Student: The target is holo-[acyl-carrier-protein] synthase from Actinomycetes.

Target sequence: MIPTDAHLSLTPPPGTRIGCDVVAISDIRDSVAQFGSRFLQRVFTENELQDCAGSIERLSARFAAMEAVVKTFADPEMATPPREIEVILRRGVPFVNLAGSVAARARSLGWQFGQLSLSHTDCHAMAVIIVSVEEPGRPRGSDRTAPPAHPA

Starting minibinder: MKYTKEELKAIAKKETQNTLELYKAGKISPTQARISLFMIGEFLEDEAEENGFEEELEELVGKLTDALSNYDIDDDDLIEYIEEILENI

Predicted structure:
């Protein structure tokens, strides 16, 4: 018995994972035209809508960021509600904030979300996210010194 | 306005079929198709809850909303995914 399918789909290996997504800004613009504020409210958090201030380019970058995060999980049985994957700004710097079931899954996998980078042109928006994946069950904490507190 | 369960399923089927037709015709992108399926699912979830059919429609709602947020649904498989949804409405 060779269980090749299981090792590819359920538990990503330890190390670094990268998620990337590119979205056509026209796809987001047309979705706003078709579905109105309801699309915005179901896909983006209230903070994201406020932070983007009506910029379709910035909204498209947040959409790309959400999709990029989904790709890092690489789990076909996982639902990832869009509003549980939020881009937040701290002093103008974008970070990923996870909530709900997505946050719980990330914790169970030992995921540490790292750098987020966003960019756009006239036509496309993109996001790249780097995630560190800890090895499950790896001994840690022989040194109980907390990491230095460091305000961002 | 209230809906019966059968009216909600008929709306979902009509809108999902329309999405499939537009996508197969190349008139909408894969991203637009996924957003459309997600929005159908959100509508269905809201109306099912308001009208008391939430449990009966839970699986259908999930398949529709997963179109936007499920890693495993490749663009190459999107037609088959939509066709599977339609078979189960």
């Amino acid at each position: 018995m060779i269980p090749t399918d299981a090792h590819l789909s359920l538990t990503p290996p330890p190390g670094t994972r990268i998620g990337c997504d590119v979205v056509a800004i026209s796809d987001i613009r047309d979705s706003v035209a078709q579905f109105g504020s309801r699309f915005l409210q179901r896909v983006f958090t209230e903070n994201e809508l406020q932070d983007c201030a009506g910029s379709i380019e910035r909204l498209s970058a947040r959409f790309a960021a959400m999709e990029a995060v989904v790709k890092t999980f690489a789990d076909p049985e996982m639902a990832t509600p869009p509003r549980e994957i939020e881009v937040i700004l701290r002093r103008g710097v974008p970070f990923v904030n996870l909530a709900g079931s997505v946050a719980a899954r990330a914790r169970s996998l030992g995921w540490q979300f790292g750098q987020l980078s966003l960019s756009h042109t006239d036509c496309h928006a993109m996001a790249v996210i780097i995630v560190s994946v800890e090895e499950p069950g790896r001994p840690r904490g022989s040194d109980r010194t907390a990491p230095p507190a460091h305000p961002a | 306005m209230k809906y019966t369960k059968e009216e909600l399923k008929a709306i979902a089927k009509k809108e999902t079929q329309n999405t499939l037709e537009l996508y197969k015709a190349g008139k909408i992108s894969p991203t637009q198709a996924r957003i459309s399926l997600f929005m159908i699912g959100e509508f269905l979830e809201d109306e099912a809850e308001e009208n008391g059919f939430e449990e009966e429609l839970e699986e259908l709602v999930g398949k529709l909303t997963d179109a936007l947020s499920n890693y495993d649904i490749d663009d190459d498989d999107l037609i088959e995914y939509i066709e599977e949804i339609l078979e189960n409405i």

All structures and binding outcomes here are computed predictions, not measurements.

The first step is T31H with D46A. Binder T31 rests against target D27 and F63, and binder D46 forms a salt bridge with target R42. What happens?

Tutor: The pair is predicted to weaken binding. H31 keeps those contacts and adds target V23, but A46 loses the salt bridge, a plausible cause.

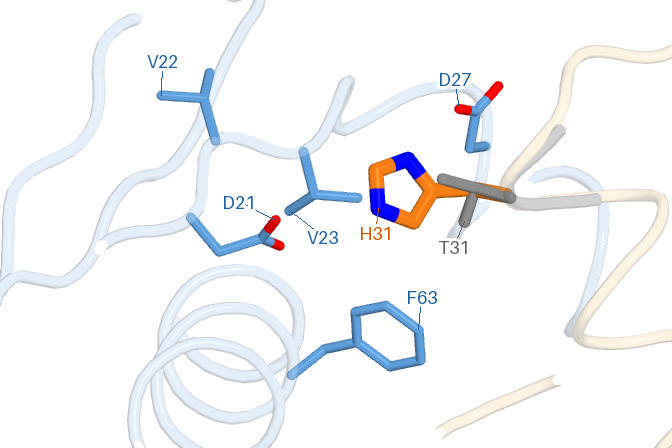
T31H beside target D21, V22, V23, D27 and F63, with the old side chain gray, the new one orange and target residues blue. Dashes in these pictures mark polar contacts in a single prediction; a bond that most other predictions lack is treated as absent in the text.

Student: What about Q32K with D74T? Binder Q32 touches target D27 and hydrogen-bonds to D30, while binder D74 has no steady contact.

Tutor: This is a better predicted binder and becomes the parent sequence. K32 lies against target D30 and S31 and hydrogen-bonds to Q34. A positive charge probably suits this acidic patch, though T74, still off the interface, could contribute.

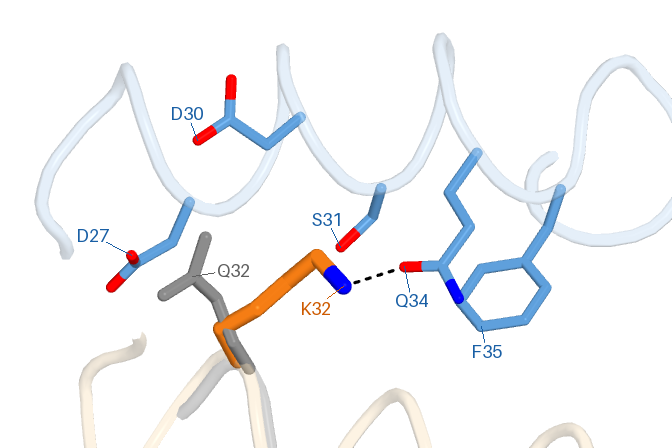
Q32K among target D27, D30, S31, Q34 and F35.

Student: Next come S36D, F38M and L68A. Binder S36 grazes target Q34 and F35, F38 sits against target R42, V43 and P82, and L68 meets target F63.

Tutor: They are expected to reduce affinity. D36 contacts target F35, but M38 loses target P82, and A68 leaves target F63. Thinner hydrophobic packing is the likely cost.

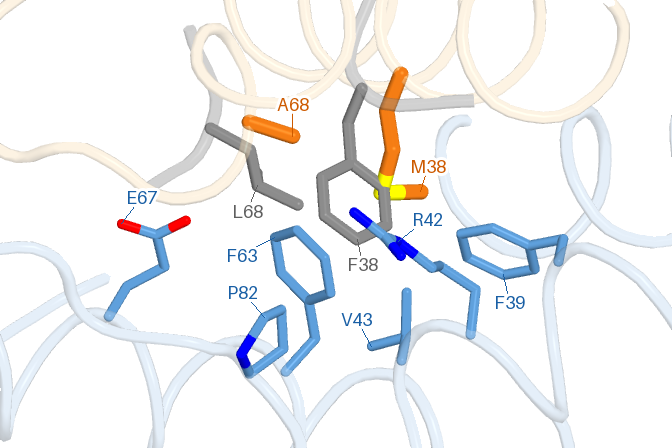
F38M and L68A with target F39, R42, V43, F63, E67 and P82.

Student: And K32L with F38L? Binder K32 engages target D30, S31 and Q34, and F38 spans target R42, V43 and P82.

Tutor: The result is a far poorer predicted binder. It docks differently, with L32 on target F63 and L38 reaching only target R42. Losing a polar anchor and an aromatic ring together may unseat the helix that carries them.

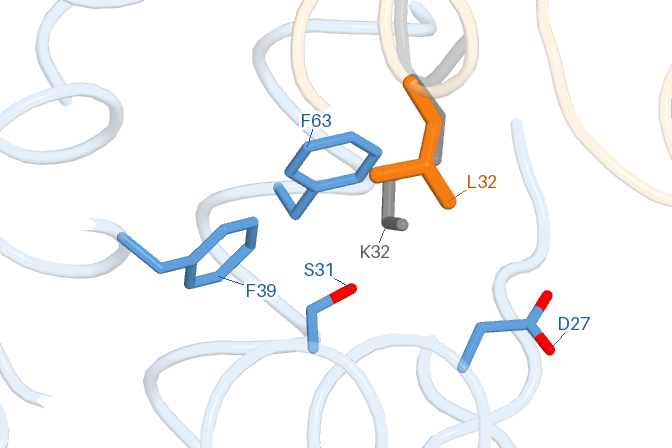
K32L near target D27, S31, F39 and F63, with the old binder overlaid on the new pose.

Student: How do I35E and E42F fare? Binder I35 nestles against target S31, F39 and F63, and E42 forms a salt bridge with target R42.

Tutor: They are predicted to weaken binding greatly. E35 hydrogen-bonds to target S31 but loses F63, and F42 touches target R42 without pairing charges. Putting a carboxylate beside aromatic rings while removing one from an arginine probably mismatches both sites.

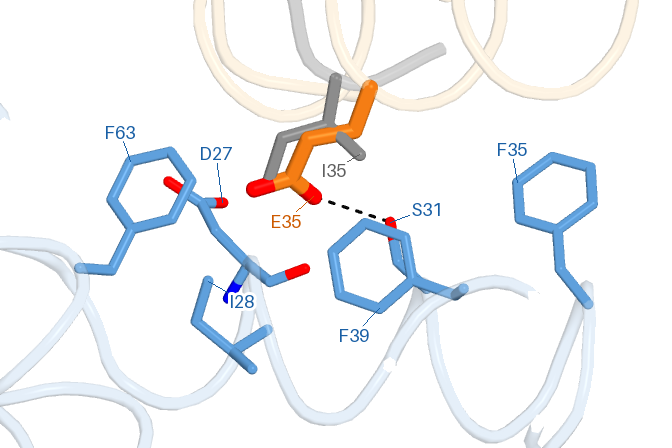
I35E amid target D27, I28, S31, F35, F39 and F63.

Student: What of M39F with N70S? Binder M39 contacts target F35, R38 and F39, and N70 hydrogen-bonds to the backbone of target P76.

Tutor: Expected affinity drops sharply. The new ring also reaches target R42 and V43, which binder F38 loses, suggesting that the neighbors compete for room. The shorter S70 also gives up the backbone bond.

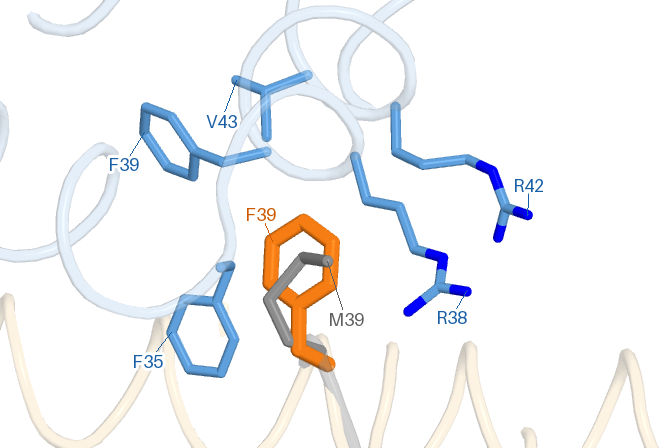
M39F with target F35, R38, F39, R42 and V43.

Student: Then M39W with S69H? Binder M39 lies on target F35, R38 and F39, while S69 touches target T80 and hydrogen-bonds to it through its own backbone.

Tutor: This is a much poorer predicted binder. W39 keeps the same partners, and H69 contacts target M66, V70 and P82 and hydrogen-bonds to E67 and T80. These contacts don't explain the loss.

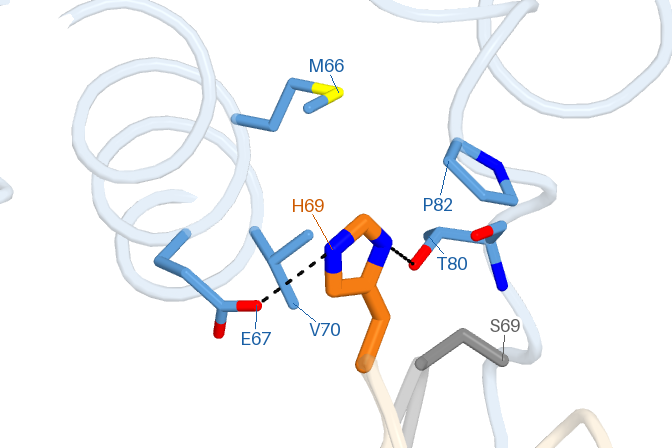
S69H near target M66, E67, V70, T80 and P82.

Student: Suppose M39W, at that same patch, comes with Y71L. Binder Y71 leans on target K71 and A74.

Tutor: That is expected to reduce affinity severely. The model finds no reliable placement, so there are no new contacts to read. Both steps with W39 fare badly, hinting at excess bulk, though neither isolates it.

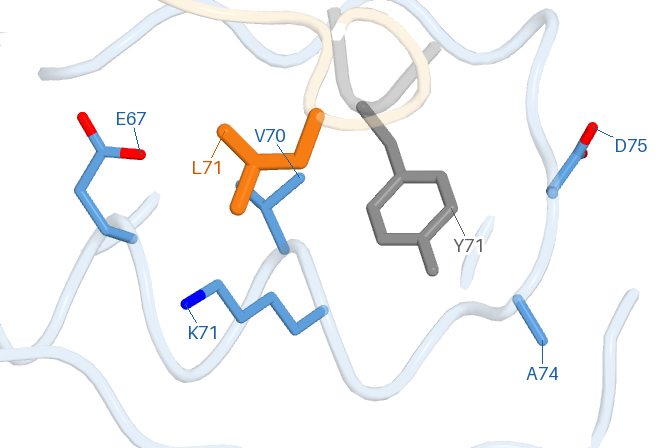
Y71L with target E67, V70, K71, A74 and D75.

Student: What about F38H, D46H and D72R? Binder F38 covers target R42, V43 and P82, D46 pairs with target R38 and R42, and D72 touches target P76.

Tutor: Predicted binding is far weaker. R72 gains a salt bridge to target E77, but H38 retains only target P82, and H46 has no steady partner. The new charge pair apparently cannot replace the grip around target R42.

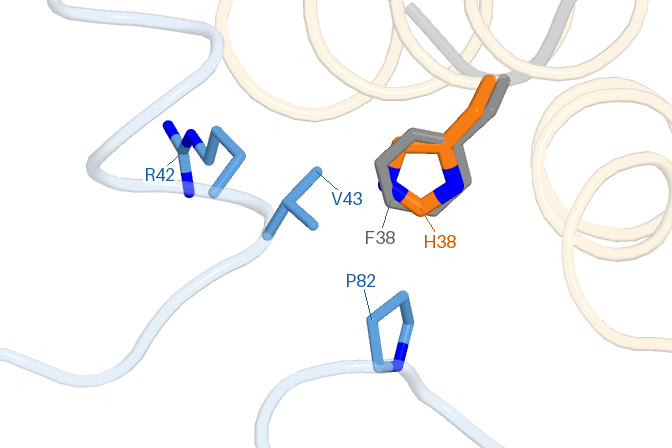
F38H beside target R42, V43 and P82.

Student: And I35Y, E42D and L68M? Binder I35 and L68 share target F63, I35 also meets target S31 and F39, and E42 pairs with target R42.

Tutor: They make a far poorer predicted binder, with no trustworthy docked structure. Tyrosine may be too large and aspartate too short, but that is conjecture.

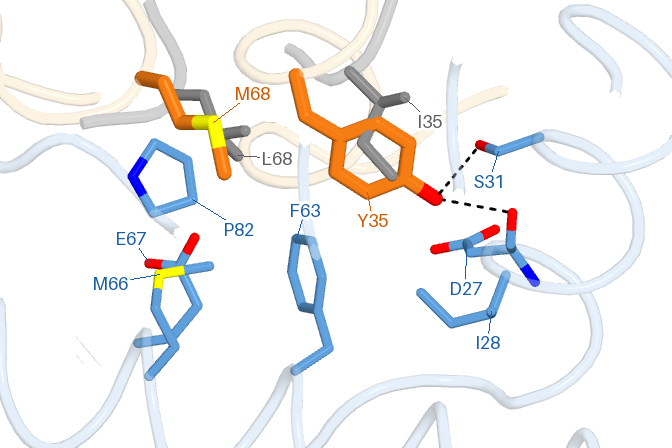
I35Y and L68M among target D27, I28, S31, F63, M66, E67 and P82.

Student: The next step has P30N, N70Q and Y71A. Binder P30 has no steady contact, N70 bonds to the backbone of target P76, and Y71 touches target K71 and A74.

Tutor: These mutations are expected to enhance affinity, and they join the parent sequence. Q70 keeps the backbone bond, and A71 fits against target V70 and K71. Binder R34 gains a salt bridge to target E67, and binder D72 shifts from target P76 to K71. The smaller alanine may let the loop settle, but no mutation can take sole credit.

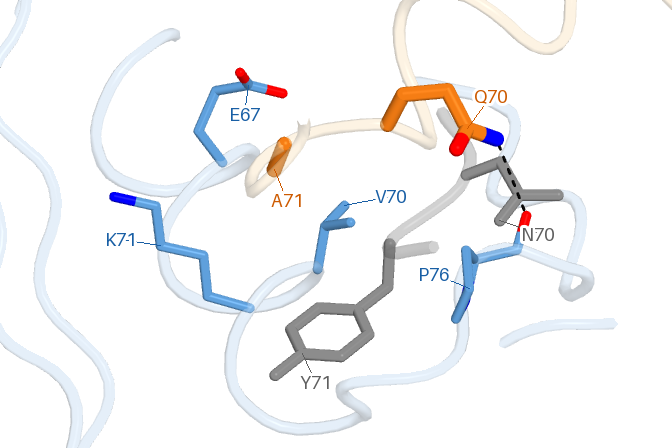
Y71A and N70Q near target E67, V70, K71 and P76, with the old binder overlaid on the new pose.

Student: How about I35W with F38E? Binder I35 still contacts target S31, F39 and F63, and F38 meets target R42, V43 and P82.

Tutor: The pair is predicted to weaken binding substantially. W35 spreads to target V43, M66, E67 and P82, and E38 trades its packing for a salt bridge to target R42. Binder K32 and L68 lose packing too, so tryptophan may be crowding other residues out.

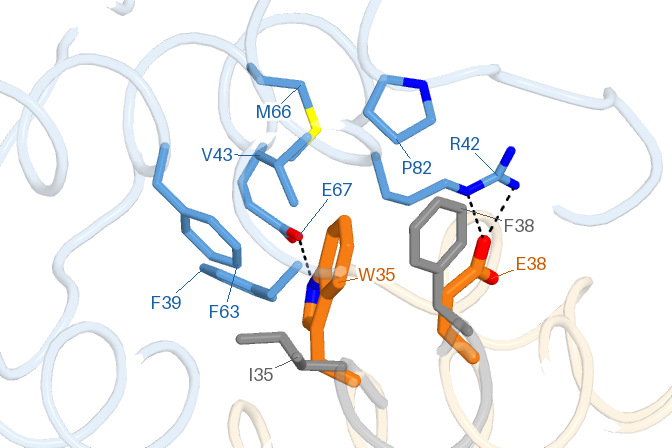
I35W and F38E with target F39, R42, V43, F63, M66, E67 and P82.

Student: What do T4S, S36N and D72M do? Binder T4 has no steady partner, S36 brushes target Q34 and F35, and D72 rests on target K71.

Tutor: Predicted binding is essentially unchanged, so the parent sequence stays. S4 remains off the interface, N36 contacts target F35, and M72 keeps target K71. These positions seem tolerant.

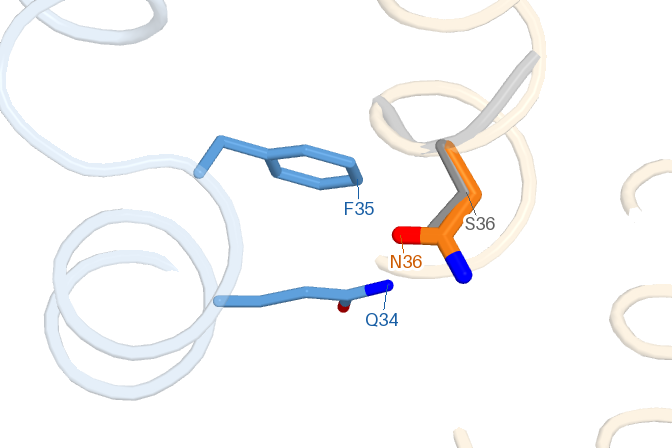
S36N beside target Q34 and F35.

Student: And I35M, F38L and L68A? Binder I35 touches target S31, F39 and F63, F38 covers target R42, V43 and P82, and L68 meets target F63.

Tutor: Expected affinity falls steeply. M35 loses target S31, L38 keeps only target R42, and A68 no longer reaches target F63. All remain nonpolar, so shape and size probably matter as well.

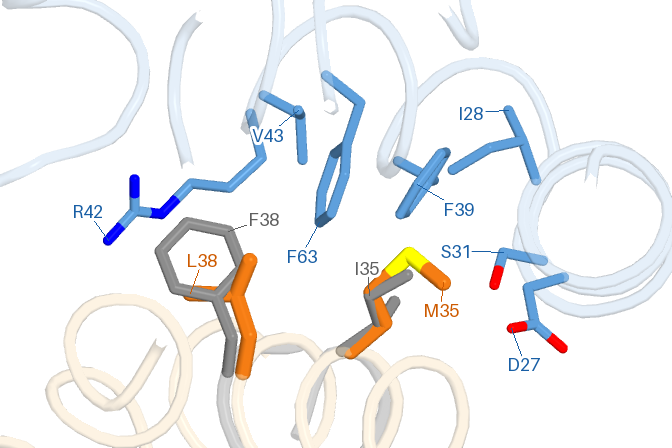
I35M and F38L amid target D27, I28, S31, F39, R42, V43 and F63.

Student: What if F38L, at that same site, accompanies K32R and Q70I? Binder K32 contacts target D30, S31 and Q34, and Q70 bonds to the backbone of target P76.

Tutor: That is a poorer predicted binder. R32 forms a salt bridge with target D30, but L38 again holds only target R42, I70 loses the hydrogen bond, and binder D46 loses its bridge to target R42. Those losses likely outweigh the gain.

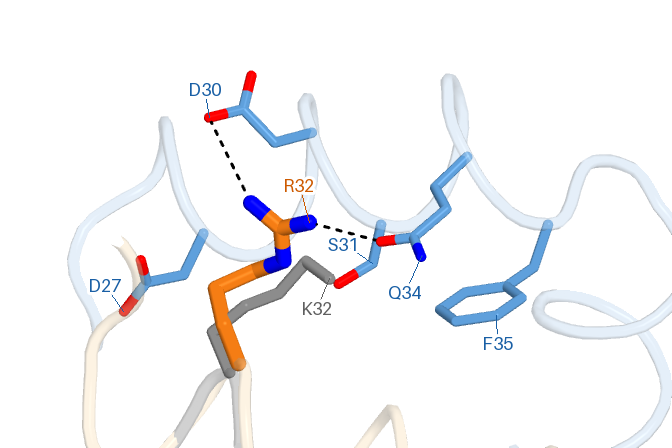
K32R with target D27, D30, S31, Q34 and F35.

Student: How do K14R and D66F fare? Binder K14 has no steady contact, and D66 only skims target A79.

Tutor: Expected affinity stays about level, and neither mutation is kept. R14 remains off the interface, while F66 lies across target E77, M78 and A79. Binder Q70 loses its bond to target P76, perhaps offsetting the added packing.

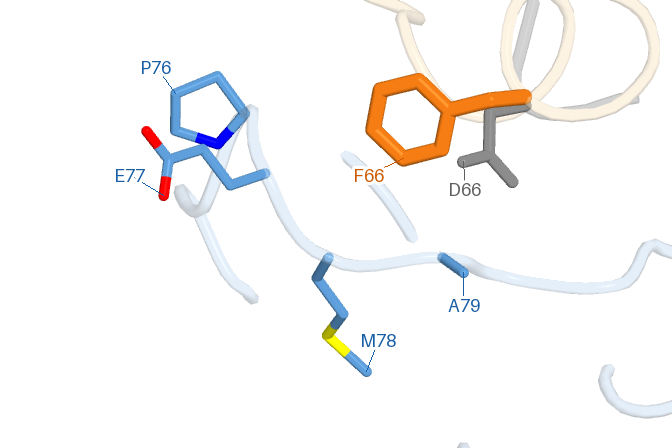
D66F near target P76, E77, M78 and A79.

Student: Which design comes out best?

Tutor: The one carrying P30N, Q32K, N70Q, Y71A and D74T. It is a far better predicted binder than the start, with a confidently modelled interface.

Final sequence: MKYTKEELKAIAKKETQNTLELYKAGKISNTKARISLFMIGEFLEDEAEENGFEEELEELVGKLTDALSQADITDDDLIEYIEEILENI

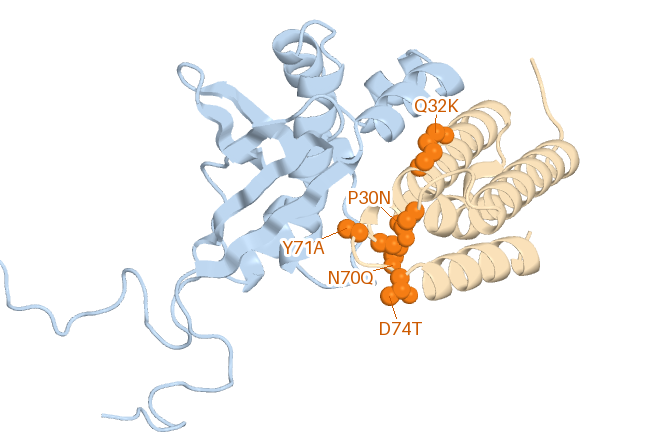
The final complex, with the target pale blue, the binder pale orange and side chains that differ from the start as orange spheres.

Student: So what does this target want from a binder?

Tutor: The predictions favor a closely fitted hydrophobic center: binder I35 and L68 on target F63, binder F38 across target R42, V43 and P82, and a flexible binder M39 against target F35, R38 and F39.

Around it, they favor lysine at binder position 32 near target D30, acidic binder E42 and D46 facing the target's arginines, and binder R34 paired with target E67. In the binder's loop, they favor a side-chain amide at 70 for the backbone of target P76, and accommodate a small alanine at 71.

Since the mutations come in groups, each preference is an inference. Still, the predictions argue against charge or large rings at binder position 35, aromatics at 39, replacing F38, shrinking L68 or removing the acids at 42 and 46, even when new contacts appear in exchange.